# Side-chain substitutions in a minibinder against an amidase

The target is N-acetylmuramoyl-L-alanine amidase from Eubacteriales.

Target sequence: MAIKIMIDAGHGGFDNGASYNGRTEKNDNLNLALALGDALSELGYDVEFTRTTDVYDSPTRKAQIGNESGSDYFISLHRNAAPYPNKYSGVETLVYNTSGIAYEMAENVDAELAKIGFENLGVEERKNLAVLRRTTMPAILIETGFIDSDKDNYLFDYRFEDIVNAIALGIDETLRG

Starting binder sequence: MDIELSAAIMSKGNIIKVSKVDGVISAYETNLKFEILKSESADIKTQDELASFLKSKFGVSEDDVLDLVGEVKL

Here is the predicted structure of the unmutated complex.
Amino acid sequence: MAIKIMIDAGHGGFDNGASYNGRTEKNDNLNLALALGDALSELGYDVEFTRTTDVYDSPTRKAQIGNESGSDYFISLHRNAAPYPNKYSGVETLVYNTSGIAYEMAENVDAELAKIGFENLGVEERKNLAVLRRTTMPAILIETGFIDSDKDNYLFDYRFEDIVNAIALGIDETLRG
Amino acid sequence: MDIELSAAIMSKGNIIKVSKVDGVISAYETNLKFEILKSESADIKTQDELASFLKSKFGVSEDDVLDLVGEVKL
Repeated sequence: MAIKIMIDAGHGGFDNGASYNGRTEKNDNLNLALALGDALSELGYDVEFTRTTDVYDSPTRKAQIGNESGSDYFISLHRNAAPYPNKYSGVETLVYNTSGIAYEMAENVDAELAKIGFENLGVEERKNLAVLRRTTMPAILIETGFIDSDKDNYLFDYRFEDIVNAIALGIDETLRG
Repeated sequence: MDIELSAAIMSKGNIIKVSKVDGVISAYETNLKFEILKSESADIKTQDELASFLKSKFGVSEDDVLDLVGEVKL
């Protein structure tokens, strides 16, 4: 049976997430989630999503969707933000524990994204994010660059397919490599 | 005008949105048409302080507050 991966596009509906000059995190996250789903399906994974349109579910409900699906891994997609434009840039991936296969996956995803030109901000432990705390399978949350960084937005916009492939490769290397 | 660092949840049929601007936490309760029903601001430094603020000022339940406080960078 194929490995099943739940992909979670962060935020949605009335919850825009971060925004910068009319750009909203929820839209970037959805576009990335759908493209990652295609890339992982091409690699032979069975893929499901917490959302495929602009709808709201709480982080707890997104975790429940993951748990009820029988997915083997949970991948949440977000964008980072800072208080001031162009203050920070780079990618980081969040995990519940800095150990085990989720931690390995997070490190591999960050490393592949760094090859595209993102600064690698490393893996951080977060205990109080519902999609990491309330999921029952290994889970990561990818902060795919800063939405208020012109540098990161350039990569997101003009290297989008490379970003998708880098995330998919980081996951695949962990699971099959 | 340029950046909004925020997260939002549904609580008791209304939207609770939390933003951080220049170190100050602002929270808003709106209806589904985004009309502001209540707003509060505070100098909040920790996630425990944010949780207490949301519970006391907006009546957000313990379970719902956990969906919001981790999403806000303090």

All structures and effects on binding described here are computed predictions, not measurements.

1. The first variant changes the binder's I to F at position 15, in strand 2, and D to E at position 63, in helix 2. The pair is predicted to diminish binding. Originally, I15 rests against target F14 and D63 grazes target R134. The variant has no reliable placement on the target, so its contacts cannot explain the loss. The starting sequence remains the working design, the one on which further substitutions are made.

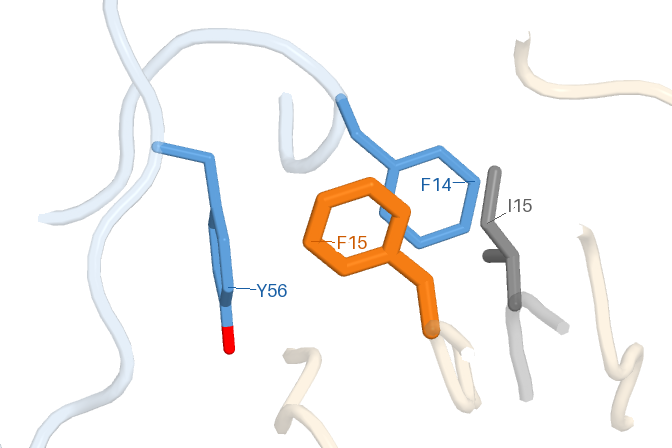
I to F at position 15 beside target F14 and Y56, with the old side chain gray, the new one orange and target residues blue. Only one of the repeated predictions is pictured each time, with dashes for its possible hydrogen bonds; the discussion ignores those that don't recur across predictions.

2. Substituting D to T at loop position 2 and I to Y at position 9, in strand 1, is predicted to diminish binding. Binder D2 lies against target Y20 and shares a backbone hydrogen bond with target N21, while I9 only brushes target F14 and Y56. Tyrosine may be too bulky there, but the new complex is too uncertain to tell.

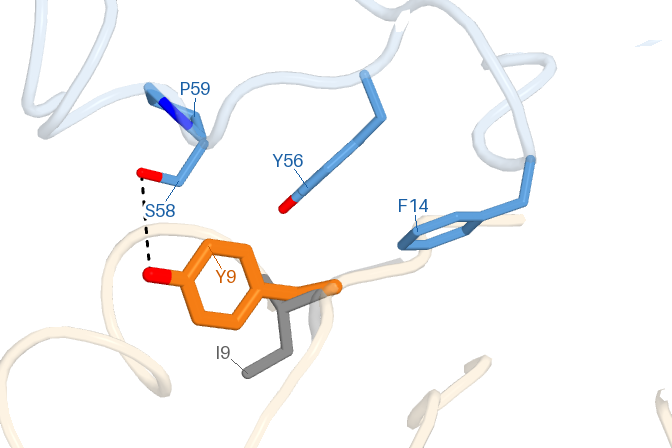
I to Y at position 9, with target F14, Y56, S58 and P59.

3. In strand 1, I to E at position 3 and I to F at position 9 are predicted to diminish binding. Binder I3 nestles among target Y20, Y84, P85 and D148. No dependable arrangement emerges for the variant, but glutamate would plausibly suit those rings and the acidic neighbor poorly. The second aromatic tried at position 9 may also contribute.

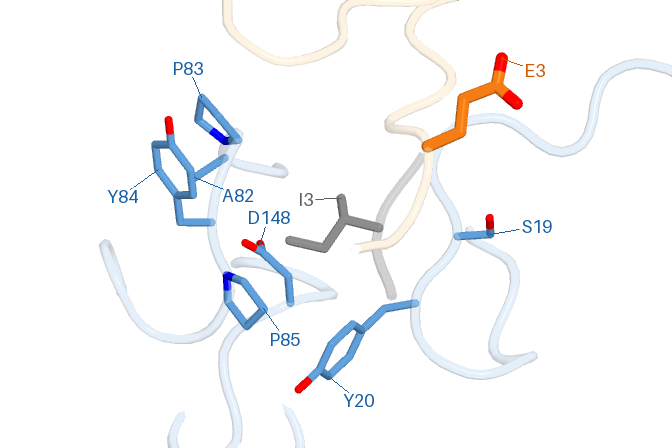
I to E at position 3, overlaid on the earlier pose, with target Y20, Y84, P85 and D148.

4. This variant combines E to R at position 4 in strand 1, D to E at position 63 and K to E at loop position 73. It is predicted to diminish binding greatly. In the working design, E4 pairs its backbone with target S19, and K73 hydrogen-bonds to target N80 near the like-charged target R126. Reversing the charge at 73 might seem to relieve that repulsion, yet the variant finds no convincing fit, leaving the cause open.

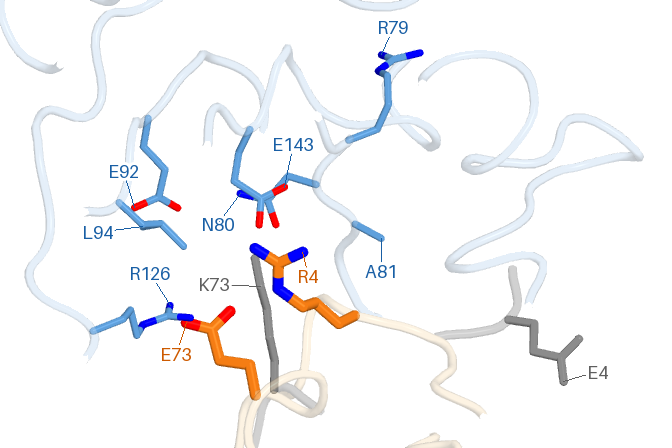
E to R at position 4 and K to E at position 73, overlaid on the earlier pose, with target N80, R126 and E143.

5. With D to K at position 2 and F to G at position 34, both in loops, predicted binding is essentially unchanged. K2 only skims target S19, Y20 and N21, and G34 gives up the ring contact with target F14. Binder M1 now settles against target Y20, which may offset these losses. Neither substitution is kept.

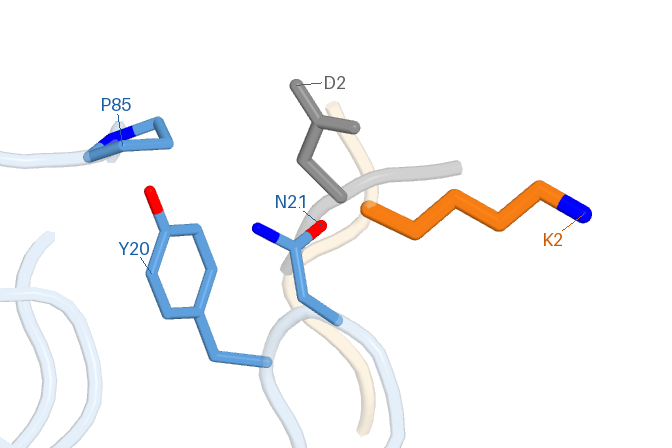
D to K at position 2, with target Y20, N21 and P85.

6. M to E at position 10, in strand 1, and I to F at position 15 are predicted to boost binding greatly. Both old side chains lean on target F14. Now F15 meets both F14 and Y56 of the target, while E10 lightly touches target Y56 and S58. Binder A8 also gains target Y56, and S6 adds hydrogen bonds to target D15 and the N16 backbone, although D67 loses its hold on target P59 and T60. A broader aromatic cluster and a better seated strand probably explain the gain. Since F15 also appears in variant 1, any benefit from it seems to depend on its company. This becomes the working design.

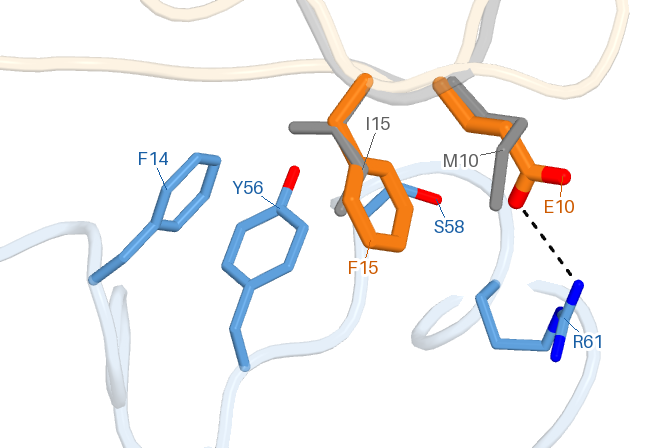
I to F at position 15 and M to E at position 10, with the old binder overlaid on the new pose near target F14, Y56, S58 and R61.

7. Changing E to K at position 10 and F to Y at position 15 is predicted to diminish binding sharply. No trustworthy placement replaces the contacts of F15 with target F14 and Y56, or the light ones of E10. The added hydroxyl may be hard to bury between the rings, or lysine may be unwelcome near target R61.

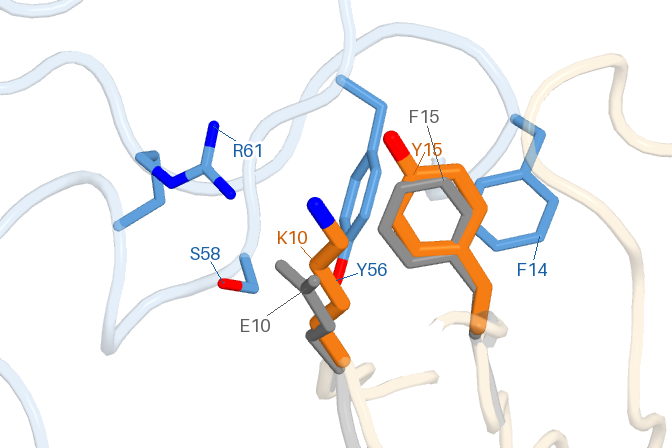
F to Y at position 15 and E to K at position 10, overlaid on the earlier pose, with target F14, Y56, S58 and R61.

8. The next variant carries D to F at position 2 and K to F at position 17, in strand 2, and is predicted to diminish binding greatly. In this working design D2 only brushes target S19 and Y20, whereas K17 lies along target F14 and hydrogen-bonds to its backbone. A phenylalanine side chain cannot donate that bond, a possible cause of the loss, though the new geometry is unresolved.

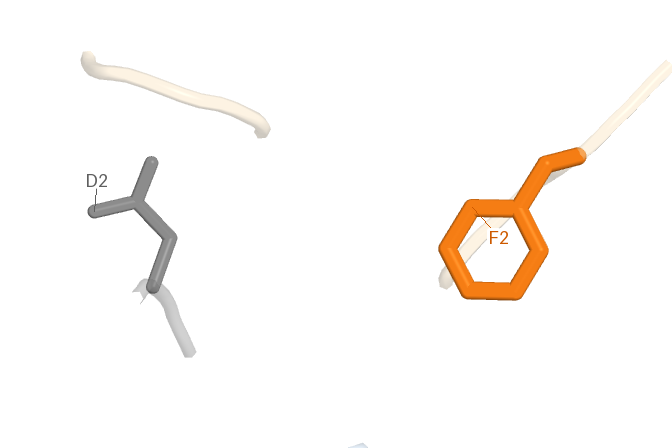
D to F at position 2, overlaid on the earlier pose, with no target residue near enough to draw.

9. L to K at loop position 32 joins D to E at position 63 and V to A at position 65, both in helix 2. Together they are predicted to boost binding. D63 already forms salt bridges with target R133 and R134. E63, one methylene longer, keeps these and lies against both arginines, though a backbone hydrogen bond to R133 disappears. Binder E71 also gains contact with target P59. Positions 32 and 65 make no lasting target contact before or after, so glutamate's reach is a plausible explanation, but it is not isolated and does not rescue variants 1 and 4. All three substitutions enter the working design.

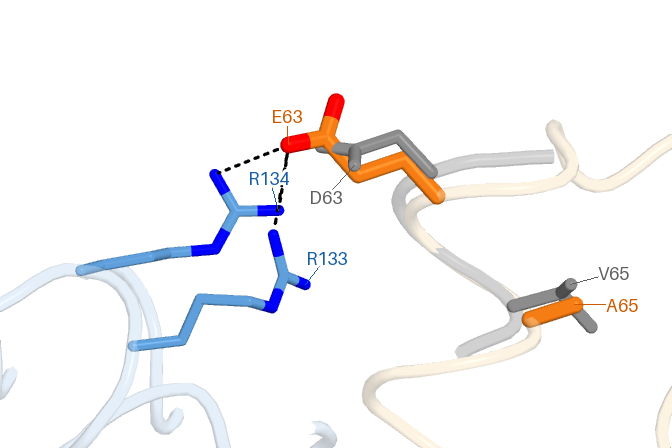
D to E at position 63 and V to A at position 65, with target R133 and R134.

10. S to D at position 6 in strand 1, F to M at position 34 and D to T at position 67 in helix 2 are predicted to diminish binding severely. Binder S6 hydrogen-bonds to target D15, N16 and G17, F34 meets target F14 and Y56, and D67 forms salt bridges with target R133 and R134. The variant cannot be placed with confidence. An acid beside target D15, a missing ring and a missing charge could each contribute.

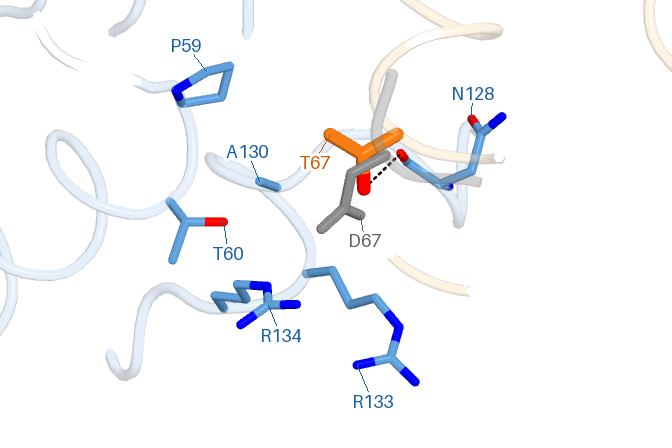
D to T at position 67, with target P59, T60, A130, R133 and R134.

11. Substituting K to N at position 12 and V to A at position 72 leaves predicted binding about the same. Neither loop position holds a persistent target contact with either side chain, which probably explains the tolerance. The working design stays as it is.

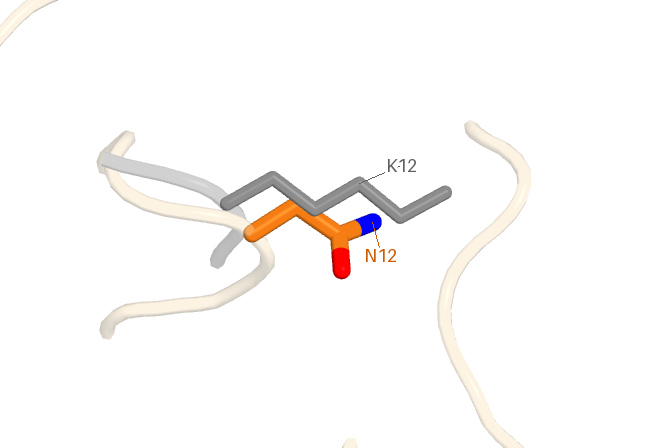
K to N at position 12, with no target residue near enough to draw.

12. E to K at position 4, paired with G to A at position 70 in helix 2, is predicted to diminish binding greatly. K4 retains the backbone bond to target S19, and A70 sits more fully against target N128 and L129 than glycine does. However, binder D64 loses its salt bridge to target R134, and D67 leaves target A130. The added methyl may nudge the helix out of position, although the charge reversal could also matter.

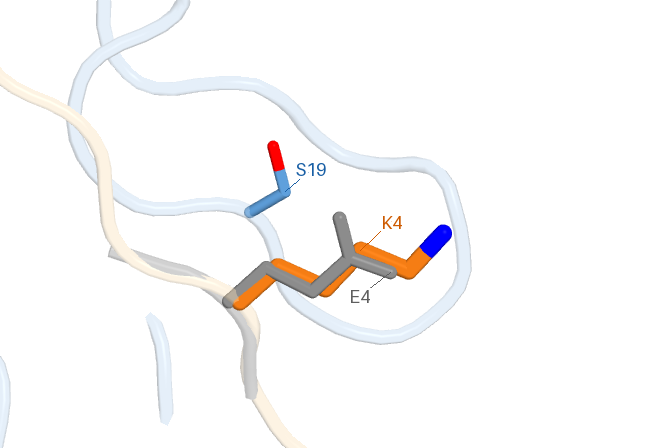
E to K at position 4, with target S19.

13. Here the substitutions are F to I at position 34, L to K at position 66 in helix 2 and K to N at position 73, and they are predicted to diminish binding steeply. Binder L66 scarcely reaches target N128, but F34 belongs to the aromatic cluster, and K73 rests on target N80 and forms a salt bridge with target E143. Losing the ring or that long cation could explain the result, but the new contacts are undetermined.

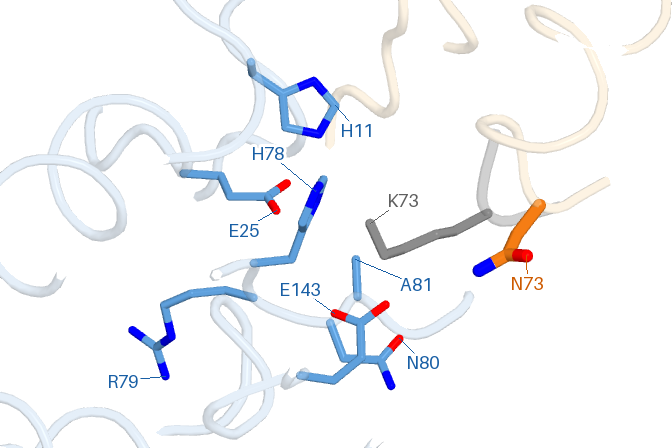
K to N at position 73, with target H78, N80 and E143.

14. Within strand 1, I to H at position 3 and A to Y at both positions 7 and 8 are predicted to diminish binding greatly. Binder A8 fits against target F14, D15 and Y56, and A7 grazes target H11 and D15. No credible complex emerges. Tyrosine may crowd this close approach, while histidine is more polar than the isoleucine that meets target Y84 and P85.

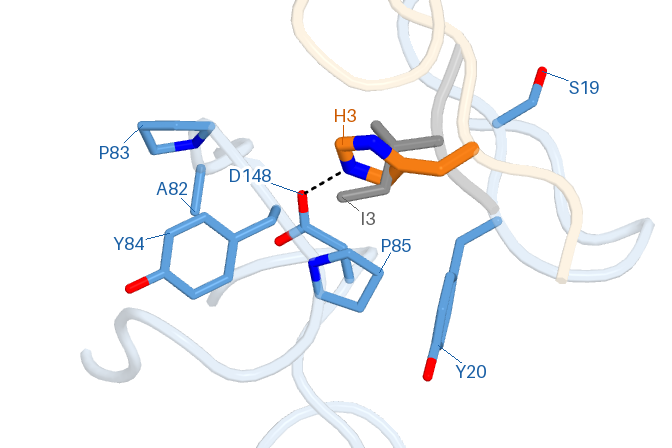
I to H at position 3, with target Y20, Y84, P85 and D148.

15. L to F at position 5 in strand 1 and I to V at loop position 36 have little effect on predicted binding. F5 keeps leucine's contact with target A18 and adds target G17, while position 36 has no stable contact either way. The ring appears to be accommodated without benefit, and neither substitution is kept.

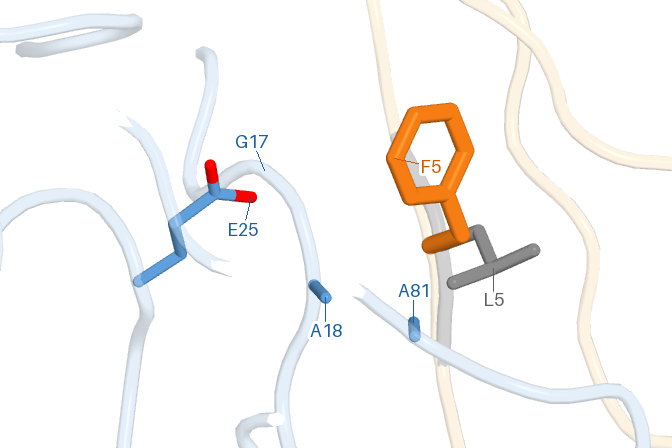
L to F at position 5, with target G17, A18, E25 and A81.

16. Changing E to K at position 71 in helix 2 and K to F at position 73 is predicted to diminish binding sharply. K71 only skims target P59, on which E71 rests, and F73 loses target N80 and E143. Binder E63 loses its salt bridge to target R133, and D67 its bridges to both arginines. New contacts with target Y20, L129 and A130 apparently cannot replace these charge pairs.

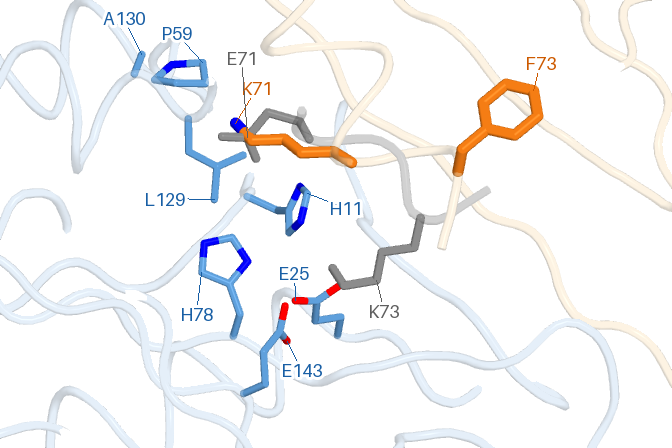
E to K at position 71 and K to F at position 73, with target P59, L129, A130 and E143.

17. D to I at position 2, A to Y at position 7 and L to N at position 66 are predicted to diminish binding greatly. I2 only brushes target S19 and Y20, giving up the close fit of D2 against target Y20 and P85 and its backbone bond to N21. Binder M1 moves against target Y20 and N21, and positions 7 and 66 keep their faint contacts. Variant 5 tolerates a similar loosening at position 2, so the contacts do not fully explain this loss.

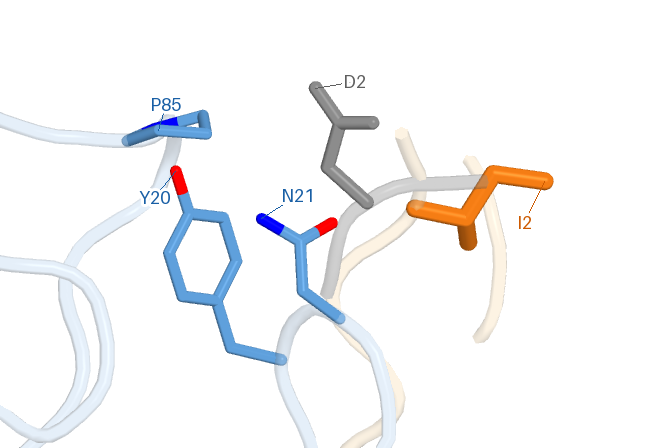
D to I at position 2, with target Y20, N21 and P85.

The best design overall is variant 9, which is predicted to bind far better than the start. It carries M to E at position 10, I to F at position 15, L to K at position 32, D to E at position 63 and V to A at position 65, and its interface is modelled with confidence.

Final binder sequence: MDIELSAAIESKGNFIKVSKVDGVISAYETNKKFEILKSESADIKTQDELASFLKSKFGVSEEDALDLVGEVKL

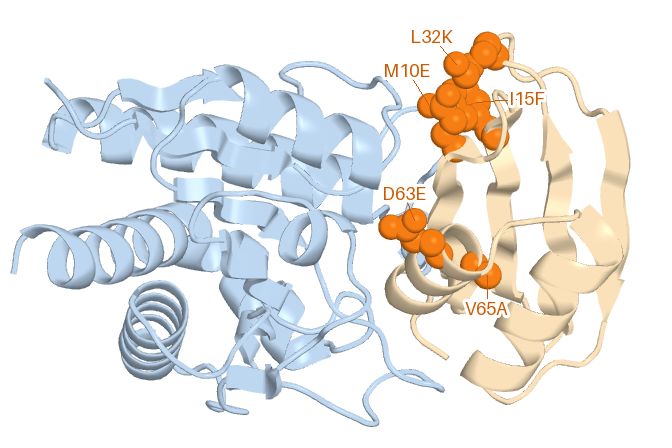
The whole final complex, with the target pale blue, the binder pale orange and side chains that differ from the start as orange spheres.

The predictions favor a binder whose first strand lies closely along the target, with backbone bonds from binder positions 2, 4 and 6 to target N21, S19 and G17. The favored strand has a nonpolar I3 against target Y84 and P85, a small hydrogen-bonding S6 beside target D15 and a compact A8. Target F14 and Y56 are best served by the rings of binder F15 and F34, with K17 bonding to the F14 backbone and E10 at the edge.

Elsewhere the predictions favor complementary charge: acids at binder positions 63, 64 and 67 for target R133 and R134, and lysine at 73 for target E143. They disfavor polar replacements at 3, aromatics at 7 through 9, positive charge at 4, 10 or 71, and loss of K17 or K73, while the substitutions tried at 5, 12, 36 and 72 appear neutral. Because every variant changes several residues, these preferences for individual positions remain inferences.